# Side-chain swaps in a minibinder against a DUF1993 family protein

The target was a DUF1993 family protein from Pseudomonadota: MLTACLAPDMFPLATQIRFACVQAQEGVFRLRQEPFPASIGLMLDEGRNAAECPGTIADALSAIAATIAIVEGAAAEAPEIDPTTPIAHQLPQGMVFDLTAEQYVRDWALPQFYFHVMAAYAILRAQGVELGKADYVAHMFAYLRPGAPSSS

The starting binder had 72 residues: MFSFFDFDDDDPSEWFKNIMLFFLDRLELFLAAILLVLINRRRDNGDDEDRIEKDERLYEEVMEARRRRRQQ

This is the structural model for those sequences.
């Protein structure tokens, strides 16, 4: 399962999980204009090597839990960040994108995060795991008209 | 829908916090999905009831925390 791919030239599930986590963590540090901690690089390396060294499902859970802790801490700190703040987004190969914080979130961070989360969900679904779209859109039930039937 | 990306609408600390809460919501859903995979595999493999119950408790805690956060 952790080495399963949607296609032979696509990253396996173990990679998709780690890359989603990395993107969320990079978002935290990029928006705060702080250097990436070494743990981000380590998780990236784990993701790149996951075809050969996928780890366990428990390792995947630990990666997500560690990412939740970082994002939750950032939410609680709630620093003041101006959406127009300039961000220099540097890629490993040396390209640099000059963005505002809002453009970084809208055009890079969120699309990259969703790409890997959806790839992981698609792999799990293709492997026969019973996953429904209702779980993914559960937040929409806060807007549910009173008395309407709910999805189950 | 676009309000947590709209800097004209909120102060800068709420803008960043709303983005973090958005990531958090999706990460918690992602964690819950992977826990369900583990729970189902433990049942299929005949793992003991205590391990399965522990994982089920964690799943319920994650979903409860997510629900409480969405209500604030």
């Amino acid at each position: 399962m952790l080495t399963a791919c949607l296609a032979p030239d696509m990253f396996p599930l173990a990679t998709q999980i780690r890359f989603a986590c990395v993107q969320a963590q990079e978002g935290v540090f990029r928006l705060r204009q702080e250097p990436f901690p070494a743990s981000i690089g380590l998780m990236l390396d784990e993701g790149r090597n996951a075809a050969e060294c996928p780890g366990t499902i428990a390792d995947a859970l630990s990666a997500i839990a560690a990412t939740i802790a970082i994002v939750e801490g950032a939410a609680a700190e709630a620093p003041e960040i101006d959406p127009t703040t300039p961000i220099a987004h540097q890629l490993p190969q040396g390209m640099v994108f000059d963005l505002t914080a809002e453009q970084y979130v809208r055009d890079w961070a969120l699309p990259q995060f969703y790409f890997h989360v959806m790839a992981a969900y698609a792999i799990l679904r293709a492997q026969g795991v019973e996953l429904g779209k209702a779980d993914y859109v559960a937040h929409m039930f806060a807007y549910l008209r009173p008395g309407a039937p709910s999805s189950s | 829908m676009f309000s947590f990306f709209d800097f004209d609408d909120d102060d800068p600390s709420e803008w960043f916090k709303n983005i973090m809460l958005f990531f958090l919501d999706r990460l918690e859903l992602f964690l819950a999905a992977i826990l369900l995979v583990l729970i189902n595999r433990r049942r299929d493999n005949g793992d003991d009831e205590d391990r399965i119950e522990k994982d089920e408790r964690l799943y319920e805690e994650v979903m409860e925390a997510r629900r409480r956060r969405r209500q604030q």

The site was a long, mostly hydrophobic surface formed by target helices and adjoining loops, with the binder's first helix lying along it. At one end, binder W15 and F16 sat against target L31 and the loop around I81. In the middle, binder M20, F23 and L27 covered the region around target V71 and F113. Farther along, binder F30, L31 and I34 met the patch formed by target I17, L61 and I64.

Every effect on binding described here, like every structure, was computed rather than measured. Each mutant was compared with the parent sequence, meaning the best design up to that point.

## M20E and F30A

The mutant carrying M20E and F30A ranked lower than the parent sequence. Glutamate formed a salt bridge with target R32 but gave up methionine's contacts with target V71, A74 and A75. Alanine only grazed target I64, where the ring had also reached I17, V117 and A120. The new charge pair probably could not repay the lost hydrophobic packing.

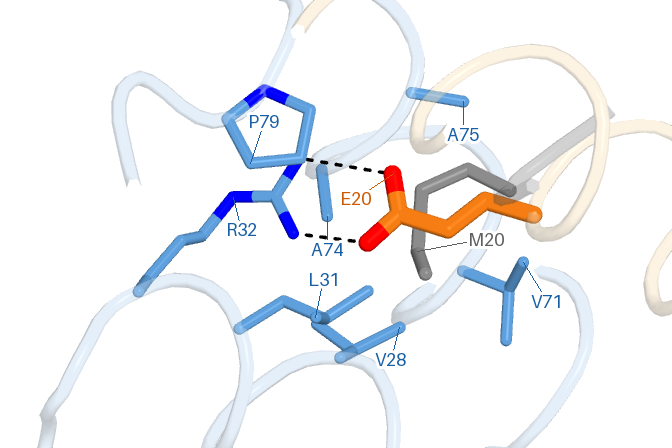
M20E near target V28, R32 and V71, with the old side chain gray, the new one orange and target residues blue. Dashes in these pictures mark polar contacts in a single prediction; the text goes by what most predictions agree on, which may be fewer bonds.

## M20R, R26M, E28A and V37H

Combining M20R, R26M, E28A and V37H gave a far lower rank, and the binder could not be placed reliably. A charge had entered a nonpolar position, and binder R26's hydrogen bond to target Y114 was no longer possible. Either might have contributed.

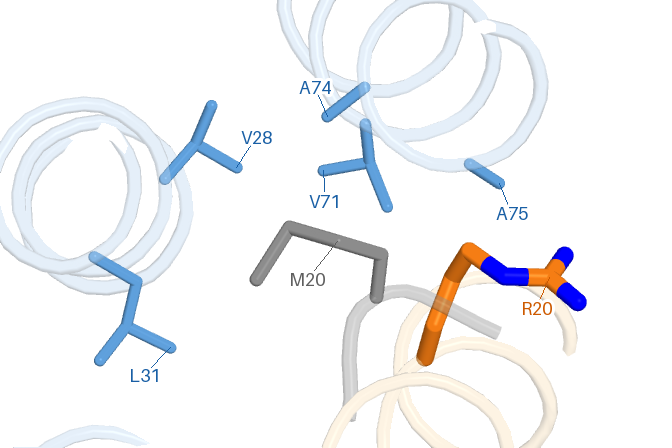
M20R beside target V28, V71, A74 and A75.

## W15L and R66Q

With W15L and R66Q, the design ranked lower. Tryptophan had spanned target L31, I81, P83, A101, E102 and V105, whereas leucine merely brushed I81. Binder R66, on the second helix, had only light contacts to lose, so the missing indole ring seemed the likelier cause.

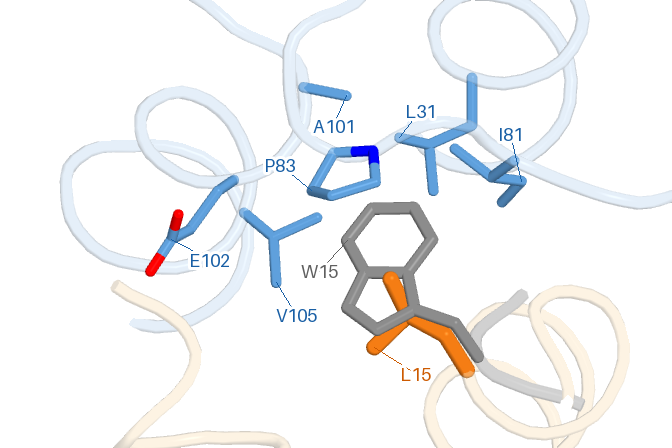
W15L among target L31, I81, P83 and V105.

## F23L and I34M

The pair F23L and I34M ranked higher and was carried forward. Leucine kept the contacts with target A24 and F113 but let go of L110. Methionine retained target I17 and L61 and extended to I64 and L124, while binder R66 gained a hydrogen bond to the backbone of target D135. The longer, flexible methionine may have fitted its patch better, although neither swap was tested alone.

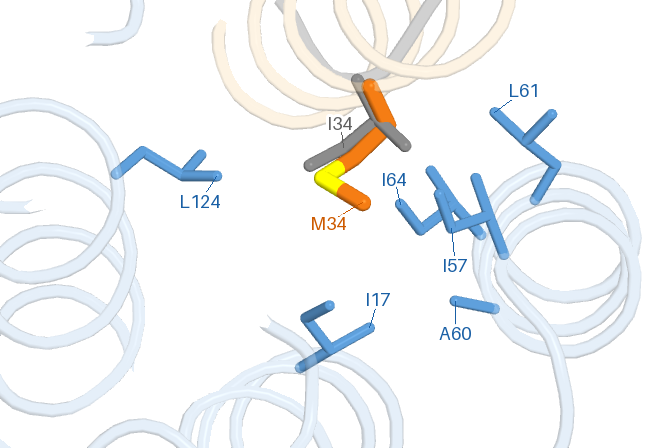
I34M with target I17, L61, I64 and L124.

## F16L and L27S

Swapping in F16L and L27S sent the design far lower, leaving its position uncertain. Binder F16 had lain among target L31, R32, A74, P79 and I81, and binder L27 against target T67, I68, V71 and F113. Both replacements were smaller, and a polar serine was probably ill suited to the hydrophobic center of the site.

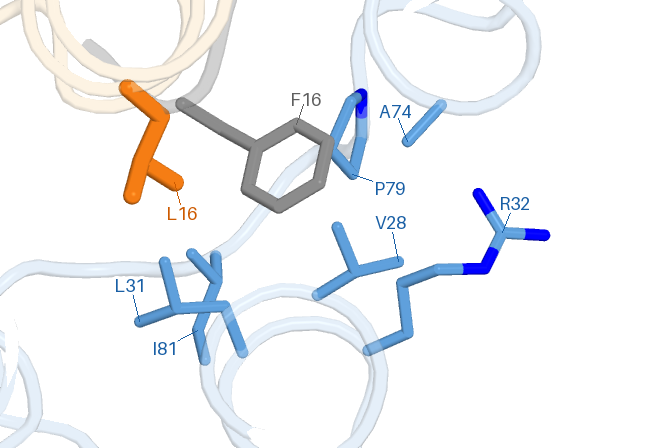
F16L near target L31, R32, P79 and I81.

## M1W, W15V, L23I and R66F

The mutant with M1W, W15V, L23I and R66F ranked far lower. Valine, like leucine before it, reduced tryptophan's broad footprint to a glancing contact with target I81, and phenylalanine lost the hydrogen bond to target D135. Isoleucine exchanged target A24 for V71 and L110, while the binder's first residue remained unengaged. Shrinking position 15 was again a plausible cause.

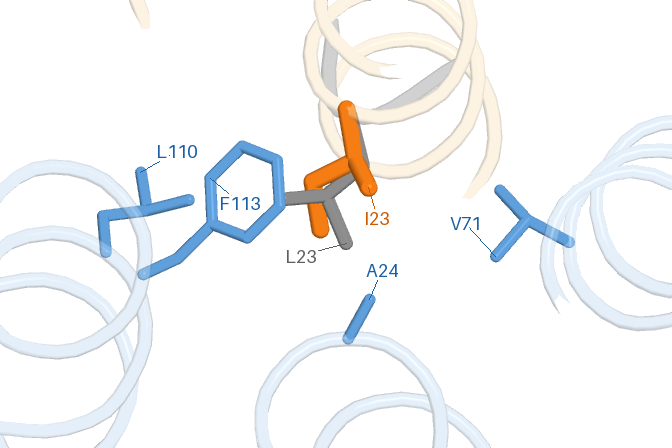
L23I beside target A24, V71, L110 and F113.

## M1T, I19V, M20L and M34S

Together, M1T, I19V, M20L and M34S ranked far lower and yielded no dependable model of the complex. Serine presumably could not replace methionine against target I17, L61, I64 and L124, and valine shortened the side chain that had met target V105.

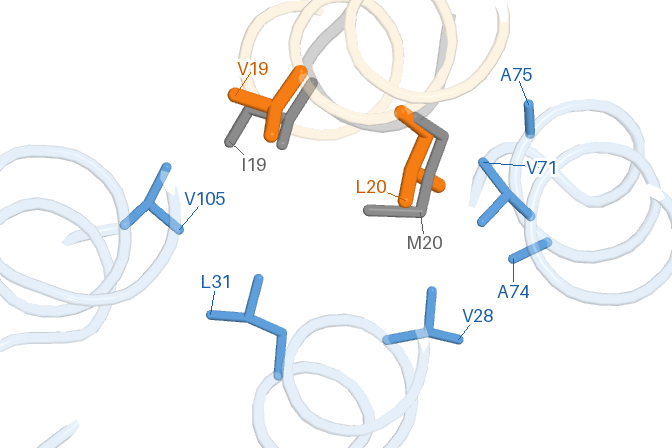
M20L and I19V with target V28, V71 and V105.

## M20L, L31I, A33K and R69L

The combination of M20L, L31I, A33K and R69L ranked about level with the parent sequence and was not kept. The binder shifted, bringing its L20 against target A24, V71 and F113, and its I31 against target I17 and L61. Binder R69's salt bridge to target E72 disappeared as binder K33 formed one with target D135. The gains and losses may simply have cancelled.

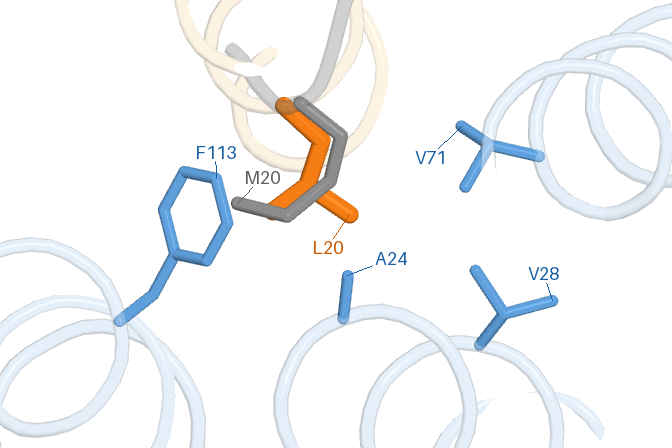
M20L near target A24, V71 and F113, with the old binder laid onto the new pose.

## D6L, M20L, L24V and R70Y

Introducing D6L, M20L, L24V and R70Y produced a far lower rank. Binder L20 lacked methionine's contact with target V28, and valine traded target I68 for V71. Binder W15 also lost touch with target L31 and E102. Tyrosine added target A142, and position 6 stayed unengaged. Looser seating of the first helix may have outweighed the peripheral gain.

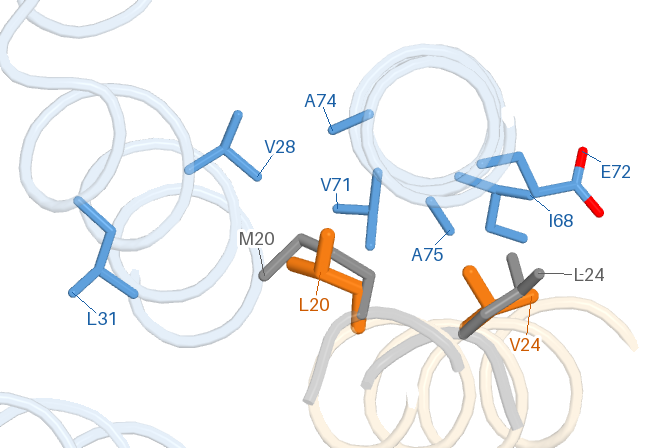
M20L and L24V beside target V28, I68, V71 and E72.

## F16Y, L24I, L27F and V37A

The F16Y, L24I, L27F and V37A mutant ranked far lower, with no trustworthy binding arrangement. Phenylalanine might have crowded target I68, V71 and F113, and alanine offered less hydrophobic surface, but there were no reliable contacts to settle the matter.

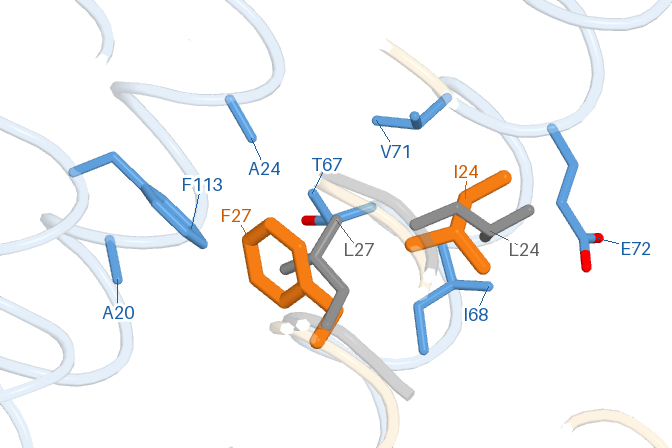
L27F and L24I among target T67, I68, V71 and F113.

## S13N, F16H, L23Y and L27F

With S13N, F16H, L23Y and L27F, the rank fell far below that of the parent sequence, and the binder's placement was unresolved. Aromatic rings had replaced leucines on neighboring turns facing target F113, so crowding was plausible. Histidine also made position 16 more polar.

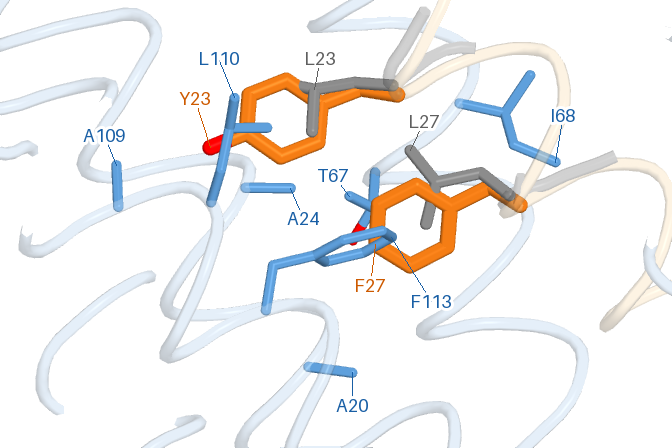
L27F and L23Y near target A24, I68, L110 and F113.

## F16W, L27R, A33R and L38N

The swaps F16W, L27R, A33R and L38N left the design ranked far lower, without a convincing docked structure. In the parent's arrangement, arginine at 27 would have brought a charge into the hydrophobic center, and asparagine would have faced target I57 and L61. Both were likely to be unfavorable.

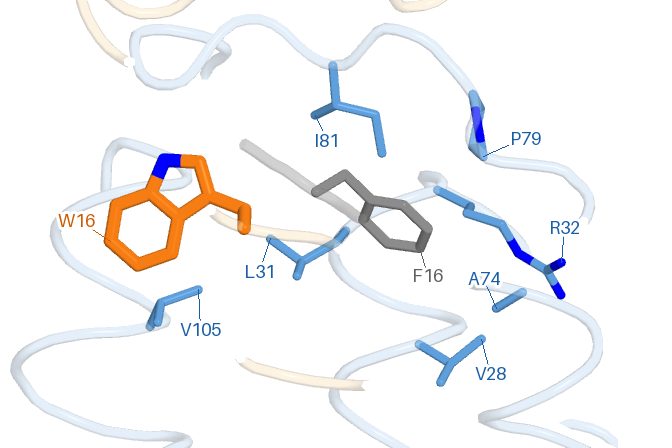
F16W beside target L31, R32, P79 and I81, with the mutant laid onto the earlier design's pose.

## S13Q, A33M, A65K and Q71R

The mutant with S13Q, A33M, A65K and Q71R ranked higher and became the parent sequence. Methionine rested against target L131, which alanine had scarcely reached, and lysine made a salt bridge from the second helix to target E72. Binder Q13 kept the loop contact with target E80, while binder R71 found no lasting partner. The new contacts at 33 and 65 were the likeliest contributors, apparently outweighing the loss of binder M34's contact with target L124 and of the hydrogen bond to target D135.

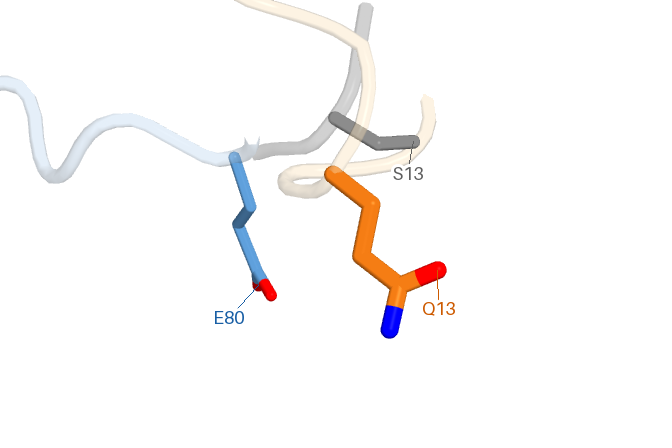
S13Q next to target E80.

## L24N, R26K, M34W and V37H

Making L24N, R26K, M34W and V37H together ranked the binder far lower, and no reliable interface emerged. Binder R26 had hydrogen-bonded to target Y114 and H139, an arrangement lysine might not reproduce. The other swaps added polarity or bulk at hydrophobic contacts, so the cause could not be isolated.

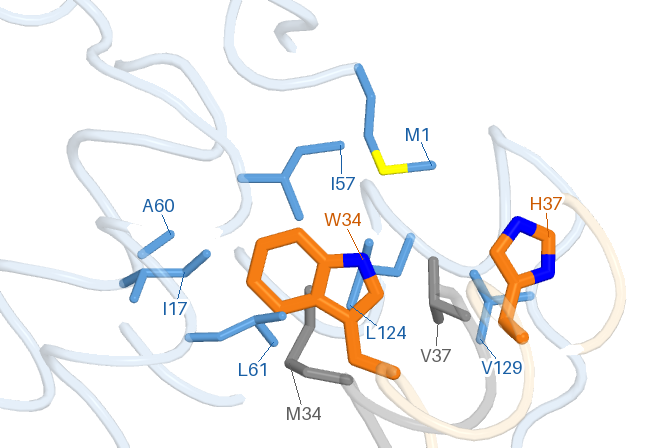
M34W and V37H with target M1, I17, L61 and L124.

## F30V and L31G

The pair F30V and L31G ranked lower. Valine only skimmed target I17, I64 and V117 and no longer reached A120. Glycine lost target I68 and kept faint contact with L61 and I64. As with F30A, smaller residues probably left this patch underfilled, and glycine may also have destabilized the helix.

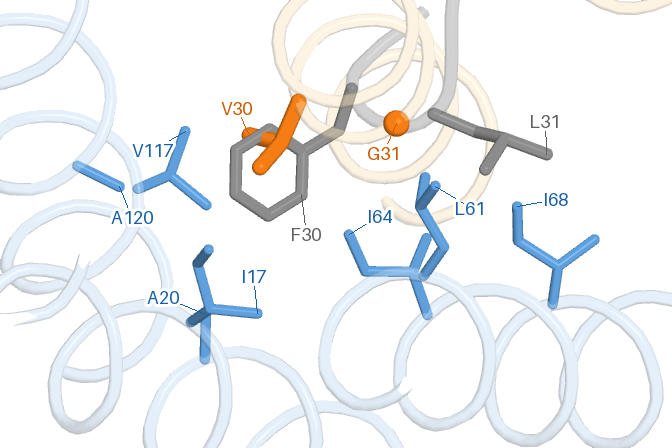
F30V and L31G among target I17, L61, I64 and V117.

## F16Y and R70M

F16Y with R70M left the rank essentially unchanged, and the parent sequence stayed. Tyrosine preserved phenylalanine's contacts and added target V28, including a hydrogen bond to its backbone. Methionine made fuller contact with target A142. These additions brought no evident benefit, but the tolerance of tyrosine suggested that the earlier F16Y mutant had suffered mainly from its other swaps.

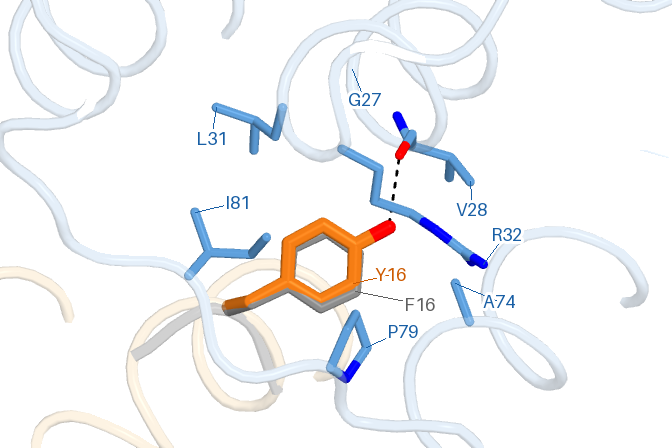
F16Y near target V28, L31, R32 and I81.

## The final design and what the target wants

The best design carried S13Q, F23L, A33M, I34M, A65K and Q71R, and ranked far higher than the start, with a confidently predicted interface: MFSFFDFDDDDPQEWFKNIMLFLLDRLELFLAMMLLVLINRRRDNGDDEDRIEKDERLYEEVMEKRRRRRRQ

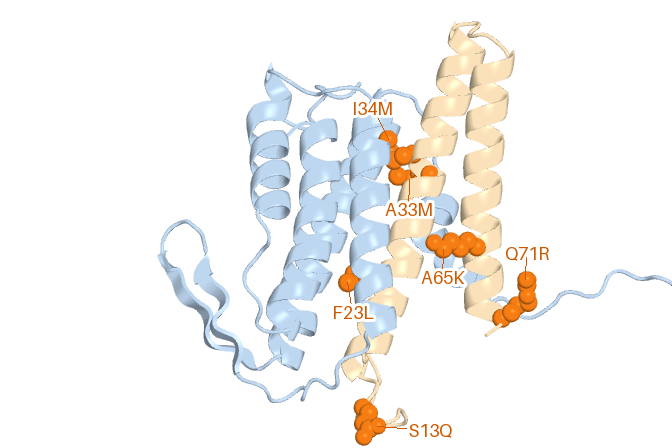
The final complex, with the target pale blue, the binder pale orange and side chains that differ from the start as orange spheres.

The predictions favored a long helix with an unbroken hydrophobic face. That meant tryptophan at binder position 15 and phenylalanine or tyrosine at 16 beside the target's I81 loop, then aliphatic side chains at binder 20, 23, 24 and 27 through the center. Beyond these, the preferred binder residues were F30, L31, M33 and M34, followed by nonpolar V37 and L38. Polar contacts flanked this face, with binder R26 reaching target Y114 and H139, and binder K65 pairing with target E72.

The predictions disfavored mutants that shrank binder W15 or F30, put a charge at 20, or placed serine or tryptophan at 34. Every mutant that replaced binder L27, whether with a small polar, aromatic or charged residue, ranked far lower. Because swaps always came in groups, these preferences remain inferences, but they point toward preserving the hydrophobic core and adding contacts along its edges.